# Side-chain replacements in a minibinder against a SnoaL-like protein

The binder covers a surface built largely from loops on a SnoaL-like domain-containing protein from Pseudomonadota. One part is polar, with glutamates, an asparagine and a lysine gathered around the end of a helix. The other is a loop containing glutamine, phenylalanine, proline and serine.

Target sequence: MKLPAPVQAFFDADKDPHGAPPVDAFAPDAIVRDEAKTHAGRAAIETWFRQAKEENQHSSEPLELSEDGGFTIVRAEVTGQFPSSPAMLTFKFKLDEDQIKELEITV

The starting design is a two-helix minibinder of 67 residues: SSERLRRVLRRLAEGAEALREKYEVYLRAREAGDRERAEKIYRRLISMLENMVAWLERNIKKLRAEQ

All structures and outcomes described here come from computational prediction, and none is measured. Each trial makes one or more replacements in the current lead, the best design up to that point, and is judged against it.

## Trial 1: Methionine in place of Trp55

Methionine in place of Trp55, in the binder's second helix, scores below the starting design. A flexible chain takes over from a broad aromatic ring, but neither design can be placed reliably on the target, so no particular contact accounts for the decline.

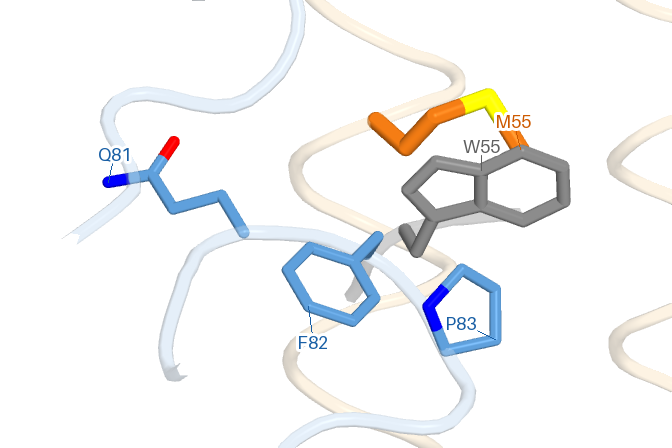
Methionine in place of Trp55, with the old side chain in gray, the new one in orange and target residues Gln81, Phe82 and Pro83 in blue. The close-ups each come from a single predicted structure, whose polar contacts are dashed; only those that persist from model to model count as bonds in the text.

## Trial 2: Threonine in place of Arg11

With threonine in place of Arg11, the design scores below the current lead. The first helix gives up a long, positively charged side chain for a short, branched one. The binder's position remains uncertain, leaving open whether charge, reach or helix stability matters.

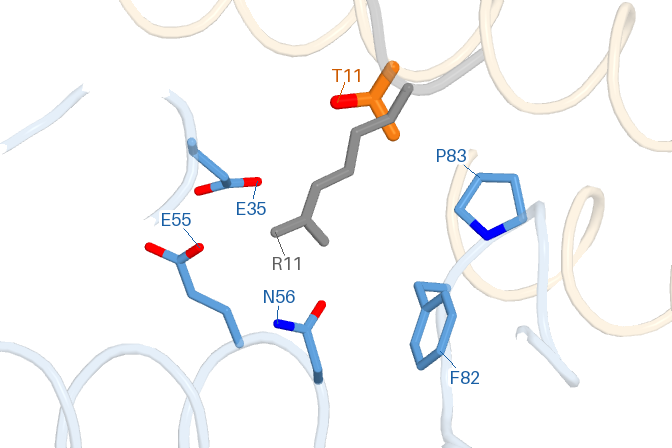
Threonine in place of Arg11, shown with target Glu35, Glu55, Asn56, Phe82 and Pro83.

## Trial 3: Threonine in place of Gly15

Threonine in place of Gly15 scores about level with the current lead. Adding a side chain at this point in the first helix does not settle how the binder sits, and glycine stays.

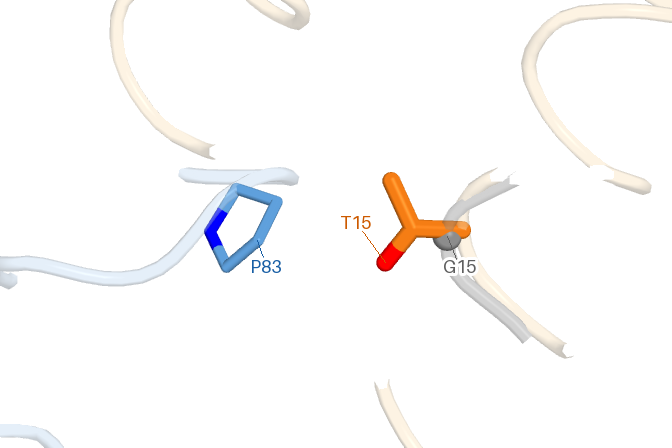
Threonine in place of Gly15 near target Pro83, with the old binder superimposed on the new pose.

## Trial 4: Phenylalanine in place of Trp55

Phenylalanine in place of Trp55 leaves the score essentially unchanged and is not adopted. No dependable contacts are available, although the contrast with methionine suggests that an aromatic ring preserves something useful.

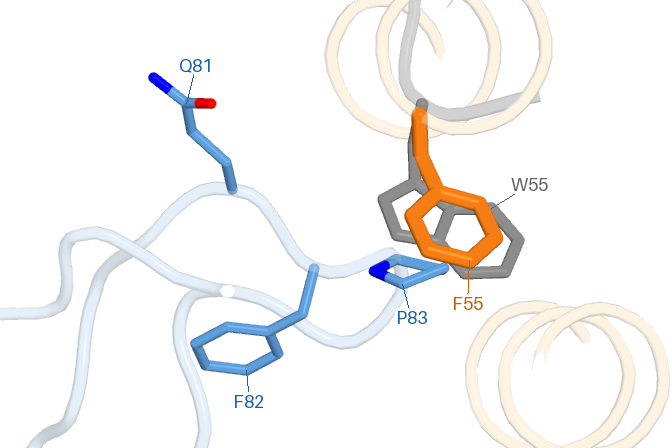
Phenylalanine in place of Trp55, with target Gln81, Phe82 and Pro83.

## Trial 5: Leucine in place of Trp55

Leucine in place of Trp55 scores below the current lead. Like methionine, leucine is hydrophobic but has no ring, so hydrophobicity alone seems insufficient here. The inference is tentative because the arrangement of the complex is still unresolved.

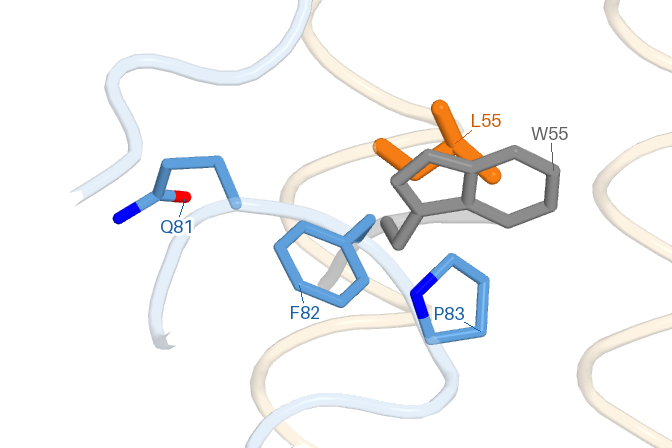
Leucine in place of Trp55, with target Gln81, Phe82 and Pro83.

## Trial 6: Proline in place of Arg7 and tyrosine in place of Arg58

Together, proline in place of Arg7 and tyrosine in place of Arg58 score below the current lead. Each helix loses a positive charge, and proline may also distort the first. Without a trustworthy model of the interface or separate tests, neither replacement can be singled out.

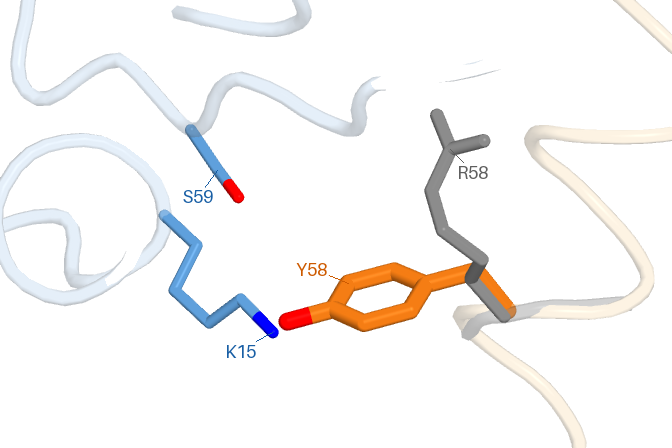
Tyrosine in place of Arg58 with target Lys15 and Ser59, the old binder overlaid on the new pose.

## Trial 7: Glutamine in place of Glu14

Glutamine in place of Glu14 scores on a par with the current lead and is set aside. It removes a negative charge from the first helix while preserving side-chain size, and the binding mode stays undefined.

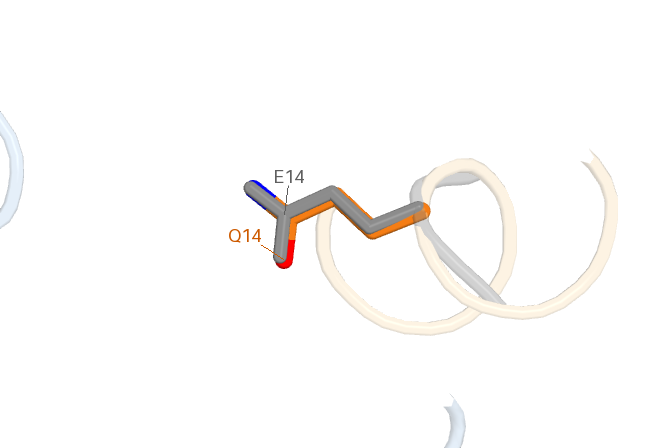
Glutamine in place of Glu14, with no target residue close enough to be drawn.

## Trial 8: Leucine in place of Gln67

Leucine in place of Gln67 makes no appreciable difference to the score. The binder's C-terminal residue, just beyond the second helix, becomes hydrophobic without a clear interface emerging. The starting design remains the current lead.

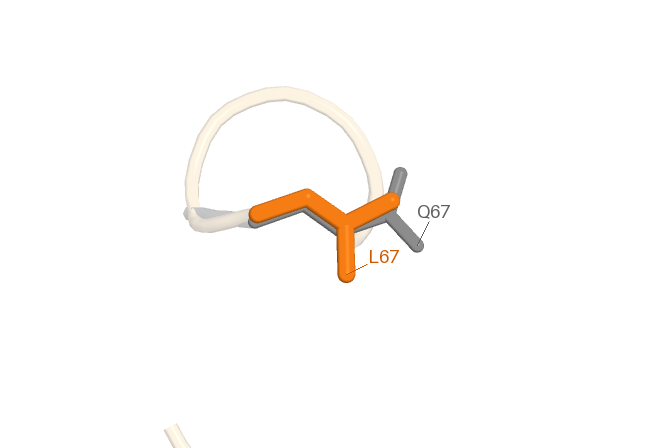
Leucine in place of Gln67, with the old binder overlaid on the new pose and no target residue nearby.

## Trial 9: Lysine in place of Arg11 and glutamate in place of Arg58

A design with lysine in place of Arg11 and glutamate in place of Arg58 scores below the current lead. The first replacement keeps its charge, whereas the second reverses it. Either might suit a glutamate-bearing surface less well than arginine, but the modelled placement is too uncertain to tell.

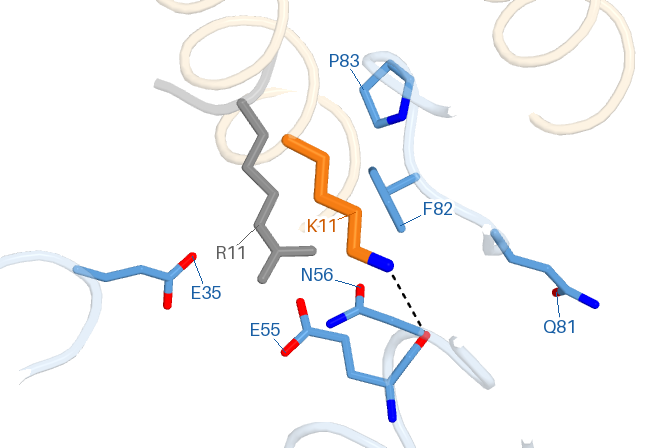
Lysine in place of Arg11, with target residues including Glu35, Glu55 and Asn56.

## Trial 10: Histidine in place of Arg7

Histidine in place of Arg7 scores far above the starting design and gives a new current lead. Where no reliable contacts could be assigned before, His7 in the first helix now rests against target Glu55 and hydrogen-bonds to it. The compact ring plausibly fits beside this glutamate better than a long, mobile arginine, despite arginine's complementary charge.

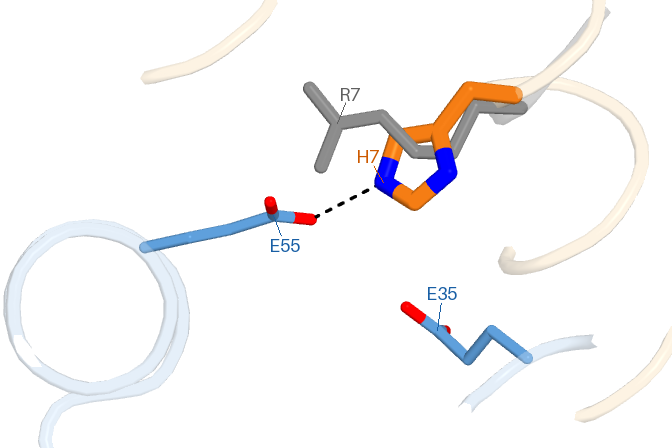
Histidine in place of Arg7, with target Glu35 and Glu55.

## Trial 11: Isoleucine in place of Val25

Isoleucine in place of Val25 scores below the current lead, which now carries His7. Neither side chain at this first-helix position makes lasting contact with the target, so the contacts do not explain the result. Valine is retained.

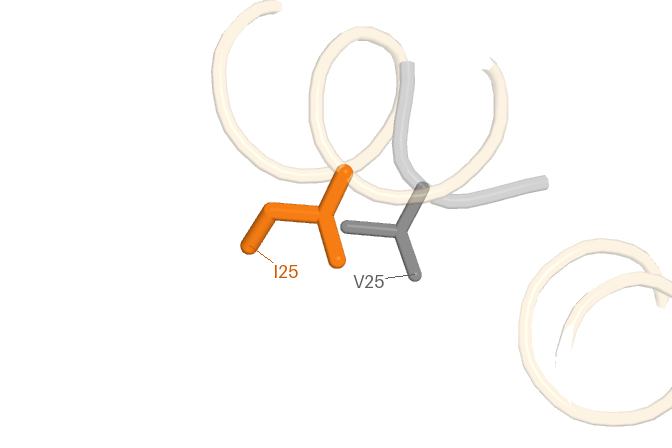
Isoleucine in place of Val25, with no target residue within drawing range.

## Trial 12: Leucine in place of Met48

With leucine in place of Met48, the score falls below that of the current lead. This second-helix methionine only brushes target Ser85, and leucine grazes Ser85 and Pro86. Elsewhere, binder Ala18, Arg44 and Met52 lose their packing against target Ser84, Pro86 and Pro83, respectively. The branched side chain may shift how both helices meet this loop.

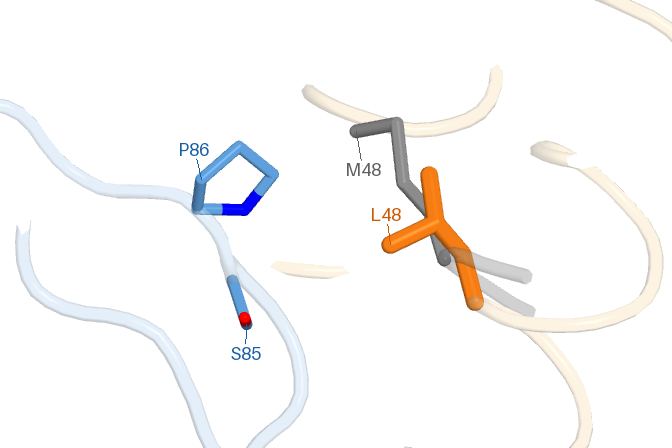
Leucine in place of Met48, with target Ser85 and Pro86.

## Trial 13: Methionine in place of Trp55, alongside His7

Methionine in place of Trp55, now made in the His7 design, scores far below the current lead. The tryptophan hydrogen-bonds to target Glu55 and Asn56 while lying against Glu55, Gln81, Phe82 and Pro83. With methionine, the binder no longer has a well-defined position. Tryptophan's indole ring appears to join the polar and loop portions of the site in a way that a slender chain cannot.

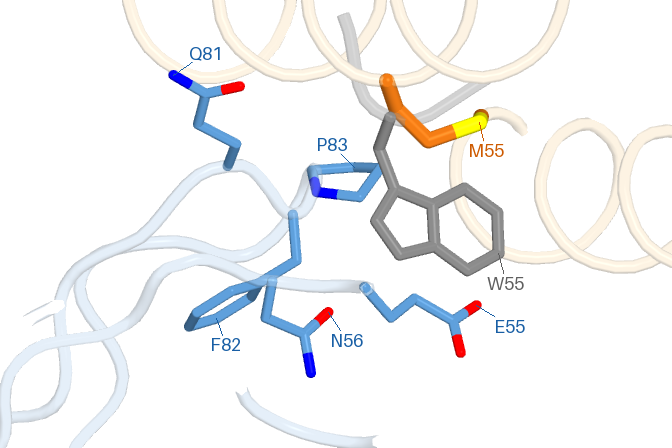
Methionine in place of Trp55, with target Glu55, Asn56, Gln81, Phe82 and Pro83.

## Trial 14: Tyrosine in place of Trp55

Tyrosine in place of Trp55 scores below the current lead. It preserves the hydrogen bond to target Glu55 and the packing with Glu55, Phe82 and Pro83, but gives up the bond to Asn56 and the packing with Gln81. A salt bridge between binder Arg10 and target Glu35 also disappears. The smaller ring seems to do only part of tryptophan's work.

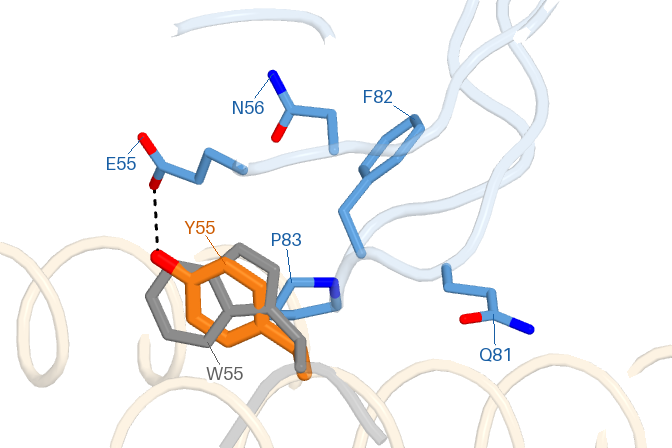
Tyrosine in place of Trp55, with target Glu55, Asn56, Gln81, Phe82 and Pro83.

## Trial 15: Leucine in place of Asn51

Leucine in place of Asn51 drops the score far below that of the current lead. From the second helix, asparagine hydrogen-bonds to the backbone of target Gly80 and sits against Gln81, whereas the leucine design cannot be positioned with confidence. The side chains are similar in size, so the likely difficulty is a nonpolar group facing polar target atoms.

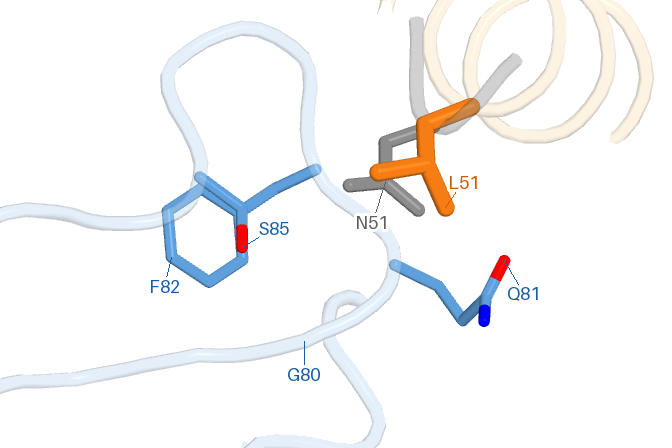
Leucine in place of Asn51, with target Gly80, Gln81, Phe82 and Ser85.

## Trial 16: Methionine in place of Asn59

Methionine in place of Asn59 scores above the current lead and is carried forward. The asparagine, in the second helix, scarcely reaches target Glu55, while the longer methionine packs against it. Even a glutamate offers nonpolar carbons to cover, and this gain apparently outweighs the lost hydrogen bond between binder Trp55 and target Asn56.

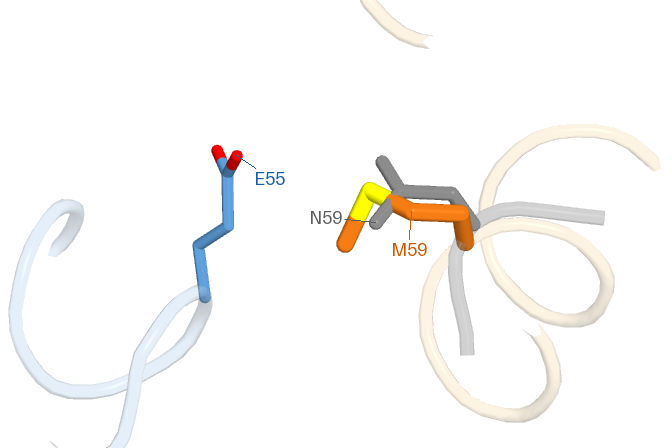
Methionine in place of Asn59, with target Glu55.

## Trial 17: Methionine in place of Arg11 and threonine in place of Arg58

Combining methionine in place of Arg11 with threonine in place of Arg58 gives a score far below that of the current lead. Binder Arg11 forms salt bridges with target Glu35 and Glu55 and hydrogen-bonds to Asn56. Binder Arg58 hydrogen-bonds to the target backbone at Glu55 and Gln81 and to the Gln81 side chain, and lies along Gln57. With the neutral replacements, no convincing complex is predicted. Loss of this polar network probably explains the fall, although each arginine's share is unknown.

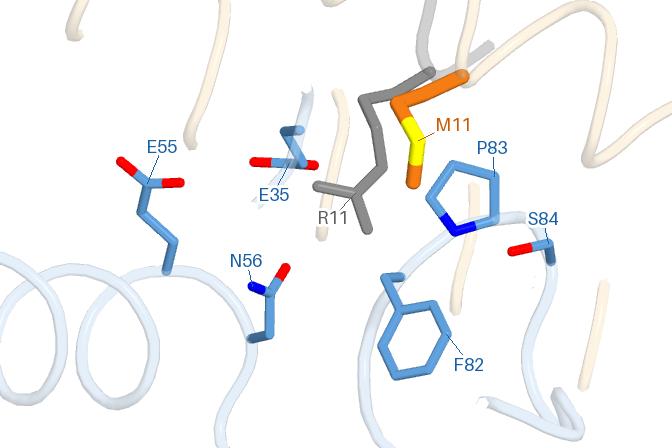
Methionine in place of Arg11, with target residues including Glu35, Glu55 and Asn56.

## Trial 18: Glutamate in place of Ala13 and aspartate in place of Asn51

Glutamate in place of Ala13, paired with aspartate in place of Asn51, scores above the current lead, and both are kept. Position 13, in the first helix, has no persistent target contact before or after. Binder Asp51 still packs against target Gln81 but lacks the hydrogen bond to Gly80, while binder Trp55 regains its bond to target Asn56.

The Gly80 bond thus appears dispensable. Read alongside the leucine result, this suggests that position 51 chiefly needs a small polar side chain, though the improvement cannot be assigned to either replacement alone.

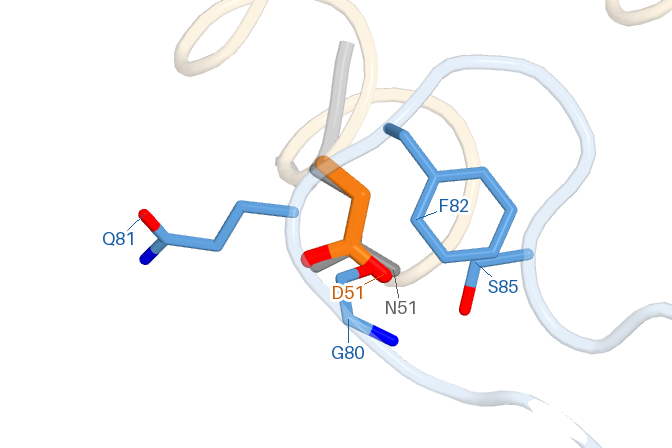
Aspartate in place of Asn51, with target Gly80, Gln81, Phe82 and Ser85.

## The resulting design and the target's preferences

The best design overall carries His7, Glu13, Asp51 and Met59. It scores far above the starting design, and its interface is predicted with confidence.

Final sequence: SSERLRHVLRRLEEGAEALREKYEVYLRAREAGDRERAEKIYRRLISMLEDMVAWLERMIKKLRAEQ

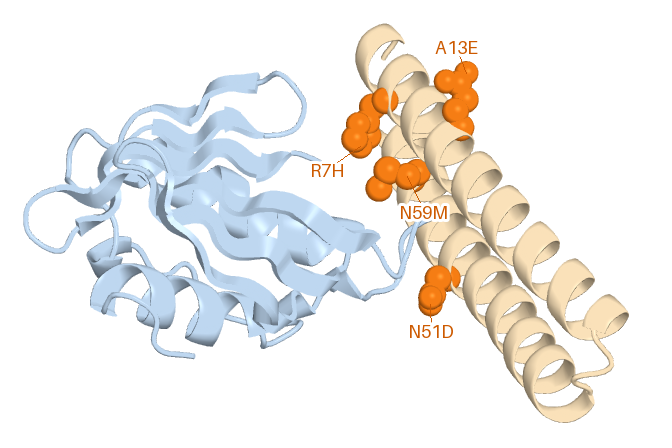
The whole final complex, with the target in pale blue, the binder in pale orange and the side chains that differ from the start as orange spheres.

The predictions favor a binder that surrounds target Glu55 with both polar and nonpolar groups. On the binder, this means a compact hydrogen-bonding histidine at position 7, a methionine long enough to pack at 59, and arginines at 11 and 58 for salt bridges and backbone hydrogen bonds, respectively. Tryptophan is preferred at binder position 55, where it spans from target Glu55 and Asn56 to the loop at Gln81 to Pro83. A small polar residue suits binder position 51.

Around this core, binder Glu3 forms a salt bridge with target Lys37, and binder Ala18, Met52 and Ala54 rest against target Ser84, Pro83 and Gln81, respectively, although no trial varies these positions.

The predictions disfavor a nonaromatic residue at binder position 55, leucine at 51, and removal of Arg11, alone or with Arg58. They also argue for keeping binder Val25 and Met48, where even conservative replacements score lower despite little or no direct contact with the target.